Reshaping a Minibinder for a Yeast Thioesterase Domain-Containing Protein

The target is a thioesterase domain-containing protein from Saccharomycetales: MGKHNHRPRLYDFPFTKTIDSRWSDIDRYGHLNNTVYYVLYDALINSYYTAHCGWDPADASQQIGLVVSSATDYFDIVDGFPHPITLGLAVTKLGNSSVEFKIGVFQGAKDQQGIVNSYDTAKAIGKFVHVFVDRSTNKTNPNGLSPNLRNGLVKILKEKPNL

The starting design is a minibinder of 79 residues: GEEILVQVPASKDYDYDKDSEEKLKKVIRKTVRKVLKELSPLLKALGLKPKDLDVEVINVFSEEEPTVPTNWLIVIRKK

Here is the predicted structure of the unmutated complex.
């Protein structure tokens, strides 16, 4: 996926969530259905907004994120029900009114201590880009992302310091 | 892959609620430079200079307080 075909590991994602897979999410071979990946990404991103960005979907005064790009690279099969799935979320670019997320999909196998292996390699990598607009104008705000959105997103931004 | 992972306590010099993002970048840069200095013998043995490296810093959160990072994970890769 990026430079040198590096595939992210679970430790690359500051926000993670392990979920039980659902019977309805599998194809006839027991693998996670391709259409389900985007449902999982959307749920994960909005879970982060509500838990960490002060976002309330009922608050009409808040900015709203519009999806302007989404993609998935599939590298390995993900076994569905009854296996758990671990999702990782990171921000890779944070613009004035935009955010680019990277989502890692992992099988979520646990070790003897019940811990998901942080060195596990992503079986799929999603990209989602949101552009935030004011609901009253349906246009970006010149002052950028609201403070609560930006504060929460900075916490999962992967920082690349100039050396 | 071939990466070096270093985990350090998140800097107490930075307050995610009050301080600017510019200050965060400065504190992170200072921390990373200190870590690279401490790793200098290893990097020299590997024939790597700072200019050859891609470095990312990732917040690590505890389960008890998932809104305040406890550590920074510094991921060092060859460009």
């Amino acid at each position: 996926m990026g430079k040198h075909n590096h595939r992210p590991r679970l430790y690359d994602f500051p926000f993670t969530k392990t979920i039980d897979s659902r019977w309805s999410d599998i194809d006839r071979y027991g693998h996670l259905n391709n259409t389900v990946y985007y449902v999982l990404y959307d749920a994960l991103i909005n879970s982060y907004y509500t838990a960490h960005c002060g976002w309330d979907p009922a608050d009409a005064s808040q900015q709203i994120g519009l999806v302007v790009s989404s993609a998935t690279d599939y590298f390995d099969i993900v076994d569905g029900f009854p296996h758990p799935i671990t999702l990782g979320l990171a921000v890779t670019k944070l613009g004035n009114s935009s955010v680019e997320f990277k989502i890692g999909v992992f099988q979520g196998a646990k070790d003897q201590q019940g811990i998901v292996n942080s060195y596990d390699t992503a079986k799929a990598i999603g990209k989602f880009v949101h552009v935030f607009v004011d609901r009253s104008t349906n246009k970006t705000n010149p002052n950028g992302l609201s403070p609560n959105l930006r504060n929460g997103l900075v916490k999962i931004l992967k920082e690349k310091p100039n050396l | 892959g071939e990466e070096i992972l270093v985990q350090v306590p998140a800097s107490k010099d930075y307050d995610y609620d009050k301080d600017s993002e510019e200050k965060l970048k400065k504190v992170i840069r200072k921390t990373v430079r200190k870590v690279l200095k401490e790793l200098s013998p290893l990097l020299k043995a590997l024939g790597l200079k700072p200019k050859d490296l891609d470095v990312e810093v990732i917040n690590v959160f505890s389960e008890e307080e998932p809104t305040v990072p406890t550590n920074w994970l510094i991921v060092i890769r060859k460009k």

The site combines an early stretch of the target, from His6 to Pro14, with its C-terminal helix and tail, from Arg150 to Leu163. The binder's first and third strands meet the target's Tyr11, while its first helix and second strand lie along the tail.

Structures and outcomes here are computed rather than measured, with each change in binding reflecting how a model rates the predicted interface. Each candidate is built on the baseline, the best design so far.

Is the Glu21Asp, Val32Leu and Lys79Gln candidate predicted to gain or lose affinity?

Result: It loses predicted affinity. In the binder's first helix, Glu21 forms a salt bridge with the target's Arg150 and rests against Arg150 and Val154. The shorter aspartate keeps the bridge but gives up the packing. Leu32 adds contact with target Leu163, and Gln79 grazes target His4. Charge alone may be insufficient at position 21, though the substitutions are not separated.

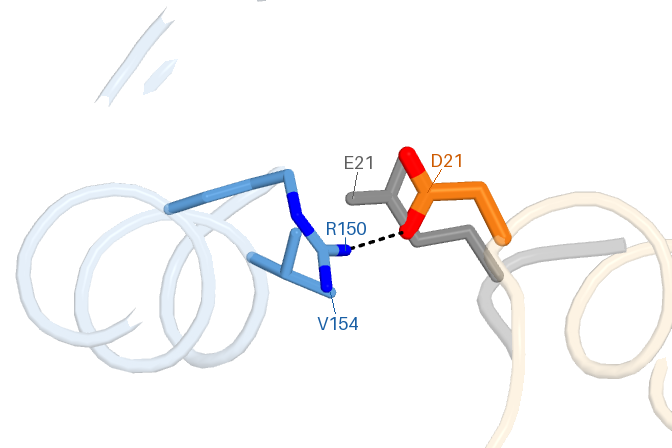
Glu21Asp beside target Arg150 and Val154, with the old side chain gray, the new one orange and target residues blue. These views use one predicted model apiece and draw its polar contacts as dashes; some don't hold up in repeat predictions, and the text doesn't count them.

Are Glu21Leu and Asp54Met an improvement or a regression in modelled binding?

Result: A predicted regression. Leucine cannot form the salt bridge and only brushes the target's Leu94, Arg150 and Leu157. Binder position 54, on the second strand, has no lasting contact either way. New contacts from the binder's Asp17 and Lys25 apparently do not compensate.

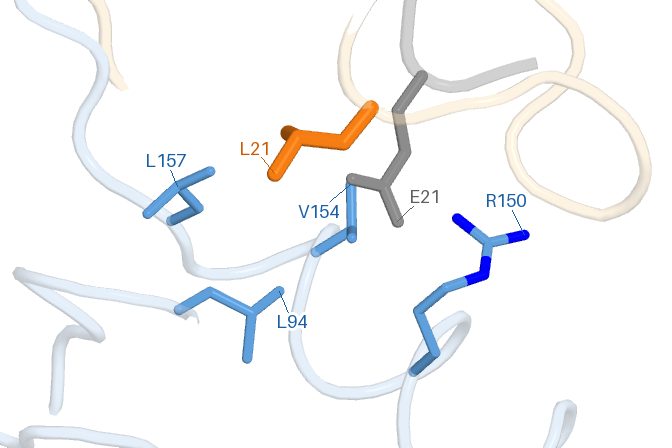
Glu21Leu with target Leu94, Arg150, Val154 and Leu157.

Do Leu24Met and Trp72Arg make the modelled binder stickier?

Result: No, it is predicted to be less sticky. Methionine in the first helix settles against the target's Val154 and Glu159, which leucine scarcely reaches. Position 72, on the third strand, stays off the interface. The contacts do not explain the decline.

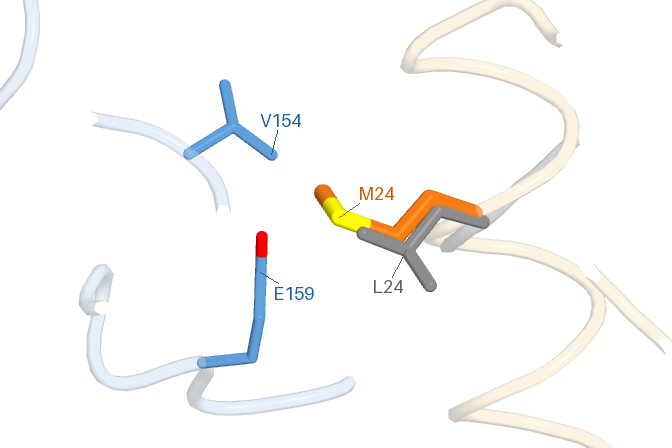
Leu24Met with target Val154 and Glu159.

How does predicted affinity change with Glu3Arg, Leu24Glu and Asp54Ala?

Result: Predicted affinity falls sharply. The binder can no longer be placed reliably, so we must reason from the old contacts. Its Glu3 pairs with the target's Arg9 and hydrogen-bonds to Tyr11. Arginine there could repel Arg9, while the new Glu24 could repel target Glu159.

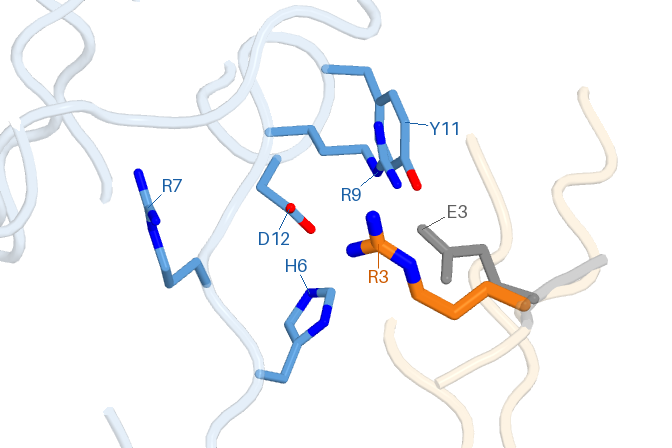
Glu3Arg, overlaid on the baseline pose, with target Arg9, Tyr11 and Asp12.

What happens to predicted binding with Glu21Leu, Leu24Ala and Val32Ile?

Result: It likely goes down a long way. All three alter the first helix, and the resulting arrangement is uncertain. Removing the bridge to target Arg150 while shrinking a neighbouring side chain may leave this helix poorly anchored.

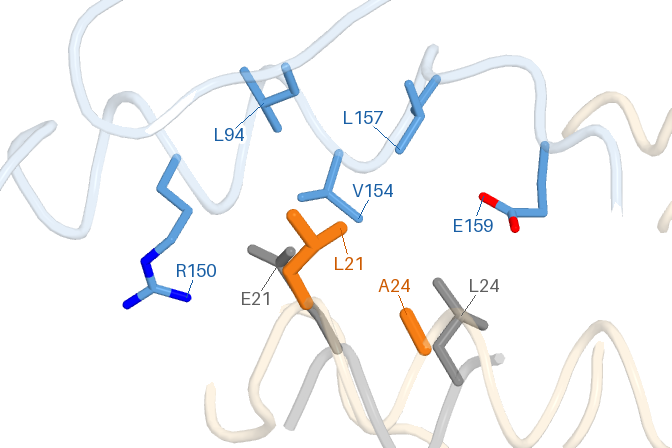
Glu21Leu and Leu24Ala with target Arg150, Val154 and Glu159.

What effect should we expect Thr67Asp and Trp72Arg to have on affinity?

Result: Predicted affinity increases, and both substitutions join the baseline. Binder loop residue 67 keeps its backbone hydrogen bond to the target's Lys155, and Arg72 makes no stable contact. A negative charge near that lysine may help. Since Trp72Arg also appears in an earlier losing candidate, aspartate is the more tempting explanation, but neither is tested alone.

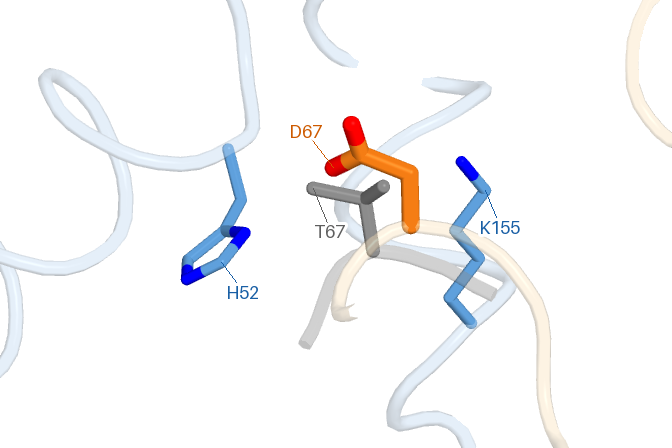
Thr67Asp with target His52 and Lys155.

Does the Ile28Met and Lys79Gln candidate gain or lose modelled affinity?

Result: It loses modelled affinity. Ile28, in the first helix, lies against the target's Glu159 and Pro161, whereas methionine retains only Glu159. Gln79 skims target Met1, and binder Asp54 gains a salt bridge to target Lys160. Branched isoleucine may fit the proline ring better than a flexible chain does.

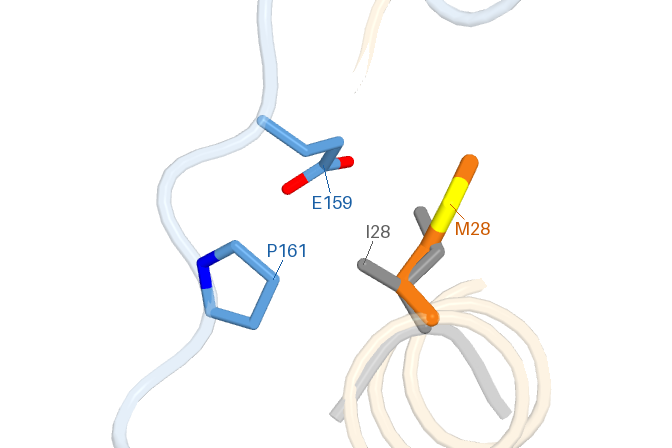
Ile28Met with target Glu159 and Pro161.

In binding terms, are Arg29Lys and Leu36Phe a predicted improvement or regression?

Result: A predicted regression. Both sit in the first helix. Either residue at 29 only glances off the target's Pro161 and Asn162. Leu36 nestles against target Leu163, but phenylalanine hardly meets it, suggesting that shape matters more here than hydrophobic bulk.

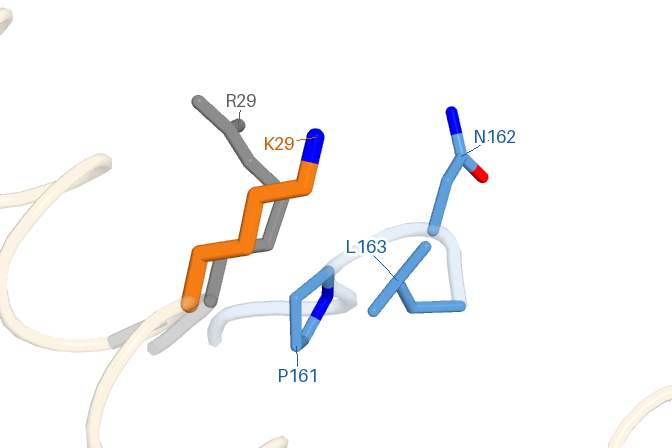
Arg29Lys with target Pro161, Asn162 and Leu163.

Should Pro50Lys, Glu56Ser and Asn59Ser make the binder stickier in the model?

Result: No, it is predicted to be much less sticky. On the second strand, Ser56 still touches the target's Lys158 and Lys160 but forfeits glutamate's salt bridges to them. Ser59 loses asparagine's hydrogen bond to the backbone of target Lys155, and loop position 50 remains marginal. Elsewhere, binder Asp67 trades its hydrogen bond to Lys155 for a salt bridge, and binder Arg77 approaches the like-charged Lys158. The serines probably leave the strand short of polar anchors.

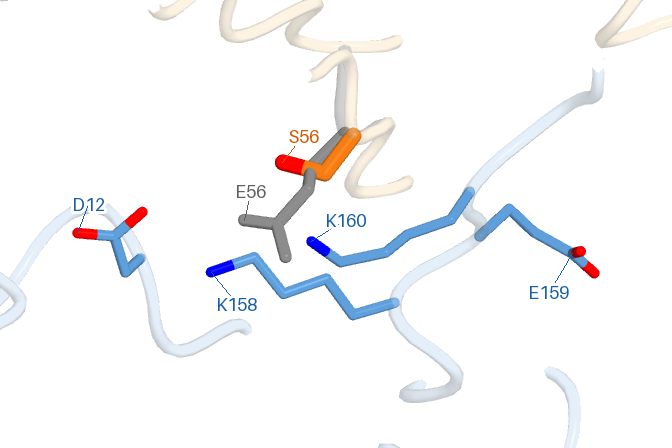
Glu56Ser with target Asp12, Lys158, Glu159 and Lys160.

What change in predicted affinity follows Glu3Lys, Ile58Gly and Phe61Ser?

Result: Predicted affinity falls steeply. No dependable complex emerges. Lysine again reverses the charge facing target Arg9. Glycine removes a side chain that lies against the target's Asp12, Pro14 and Lys158, and may loosen the second strand, while serine removes the ring resting on target Lys155. Any of these could contribute.

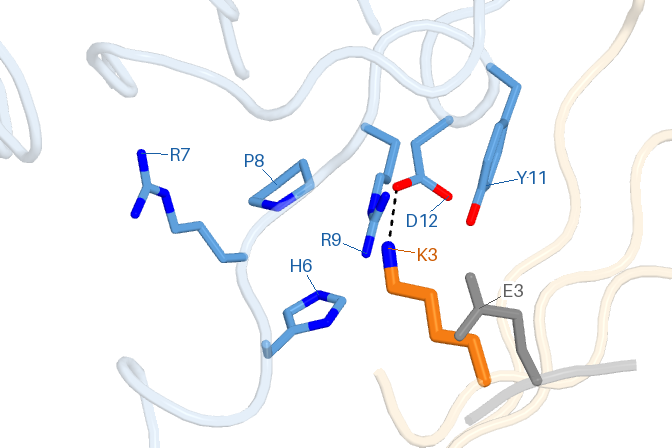
Glu3Lys with target Arg9, Tyr11 and Asp12.

Where does modelled binding go with Val57Gln and Asp67Gln?

Result: It likely goes down. Gln57 preserves the second strand's backbone pairing with target Glu159 but loses valine's contact with target Pro161. Gln67 keeps the bond to target Lys155 and adds one to the backbone of target Ala51. That addition seems insufficient to offset the lost packing, the lost charge, or both.

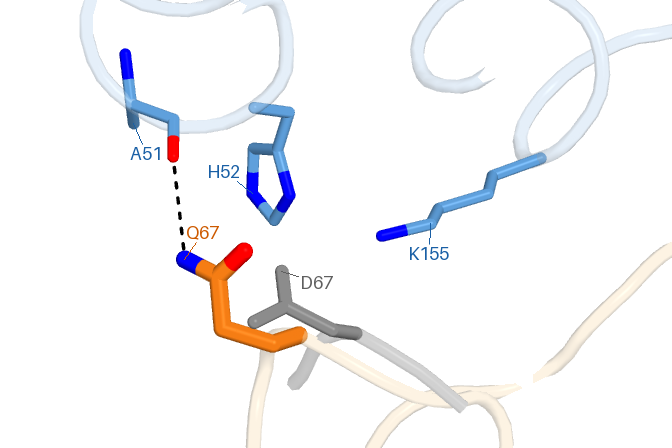
Asp67Gln with target Ala51, His52 and Lys155.

How would you judge the effect of Leu5Ile and Asn59Phe on predicted affinity?

Result: Predicted affinity decreases greatly. The binder's placement becomes too uncertain to read. In the baseline, first-strand Leu5 fits against the target's Tyr11 and Tyr119, a fit that isoleucine's different branching could disturb. Phenylalanine cannot supply Asn59's side-chain hydrogen bond and may crowd the target's backbone.

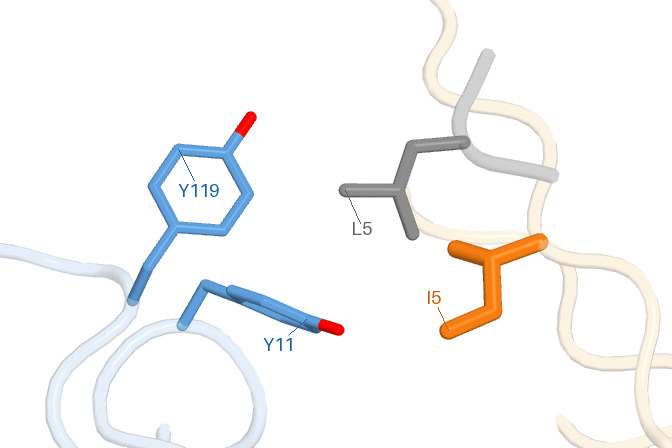
Leu5Ile with target Tyr11 and Tyr119.

Is predicted affinity gained or lost with Tyr16Ser and Glu21Tyr?

Result: Much predicted affinity is lost. The binder's loop residue Tyr16 covers the target's Val154 and Lys155 and bonds through its backbone to Asn151, whereas serine manages only faint contacts. Tyr21 reaches target Val154, Leu157 and Glu159 but abandons Arg150. Together they probably loosen the hold on the target's helix.

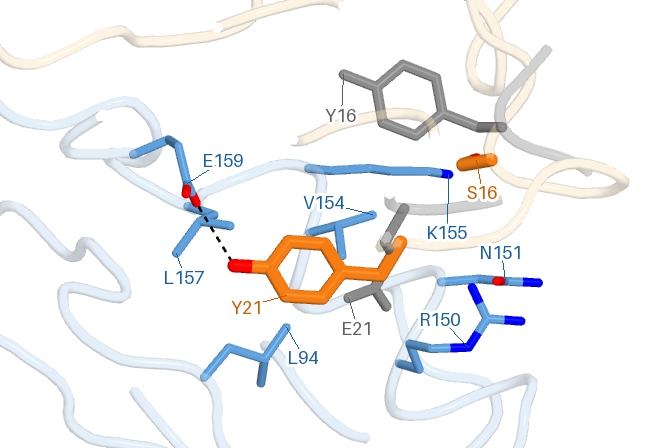
Glu21Tyr and Tyr16Ser with target Arg150, Asn151, Val154 and Lys155.

Do Glu21Pro, Glu56Trp and Arg77Leu improve modelled binding or set it back?

Result: A large predicted setback. Pro21 has no persistent contact and may distort the first helix. Trp56 spreads over the target's Lys158, Glu159 and Lys160 without pairing charges. On the third strand, Leu77 still touches target His6 but loses arginine's salt bridge to target Asp12. Packing appears a poor replacement for these charge pairs, taken together.

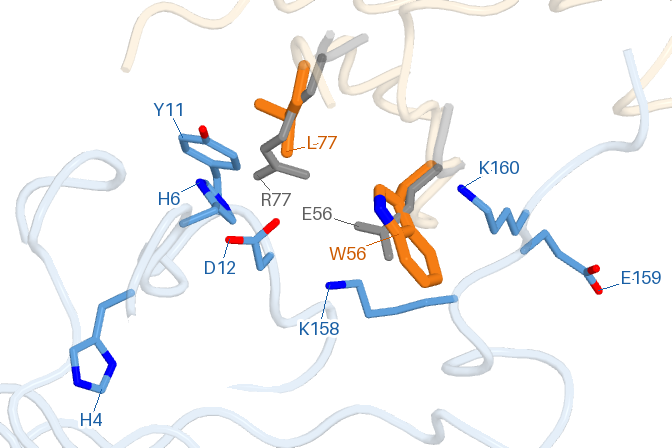
Glu56Trp and Arg77Leu with target His6, Asp12, Lys158 and Lys160.

Do Tyr14Ile, Thr31Ala and Ile58Asn make for a stickier binder in the model?

Result: Yes, it is predicted to be stickier, and all three join the baseline. Loop position 14 and helix position 31 have no consistent target contact before or after. On the second strand, Asn58 stays against target Pro14, gives up contact with Asp12, and replaces packing against Lys158 with a hydrogen bond. Binder Glu56 loses its bridge to that lysine. An amide may suit these charged surroundings, though the other substitutions could act through the fold.

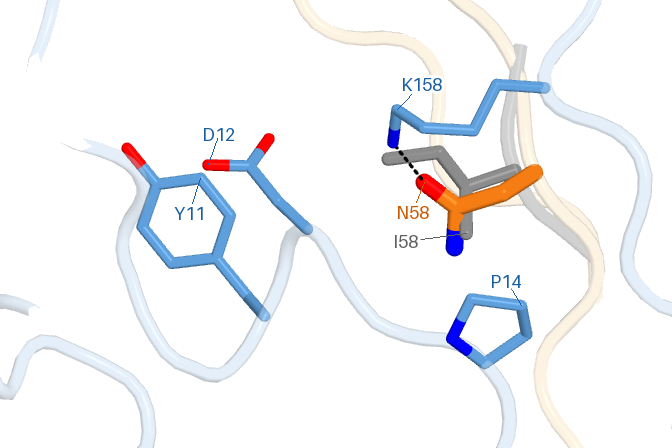
Ile58Asn with target Asp12, Pro14 and Lys158.

The best design overall carries Tyr14Ile, Thr31Ala, Ile58Asn, Thr67Asp and Trp72Arg: GEEILVQVPASKDIDYDKDSEEKLKKVIRKAVRKVLKELSPLLKALGLKPKDLDVEVNNVFSEEEPDVPTNRLIVIRKK

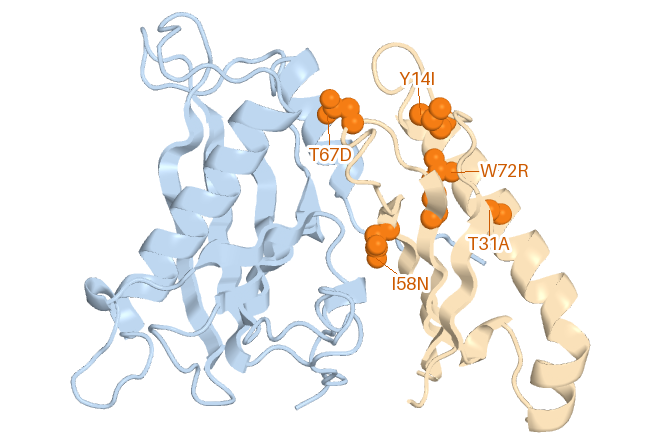
The final complex, with the target pale blue, the binder pale orange and side chains that differ from the start as orange spheres.

So what does this target want? The predictions favor complementary charges: binder Glu3 for target Arg9, Glu21 for Arg150, Glu56 for Lys160, and Arg77 for Asp12. They also favor polar side chains nearby, with binder Asn58 bonding to target Lys158, Asn59 to the backbone of Lys155, and Asp67, in the final model, to His52.

Around these, the favored design fits binder Leu5, Leu73 and Val75 against target Tyr11, Ile28 and Val32 against Pro161, Leu36 against Leu163, and the rings of Tyr16 and Phe61 against Lys155. Binder Val57 pairs its backbone with the target's tail.

The predictions discourage reversing the charge at binder position 3, replacing glutamate at 21 or 56, trimming interface rings to serine, and assuming that a larger hydrophobic residue packs better. Because every candidate combines substitutions, each of these preferences remains an inference.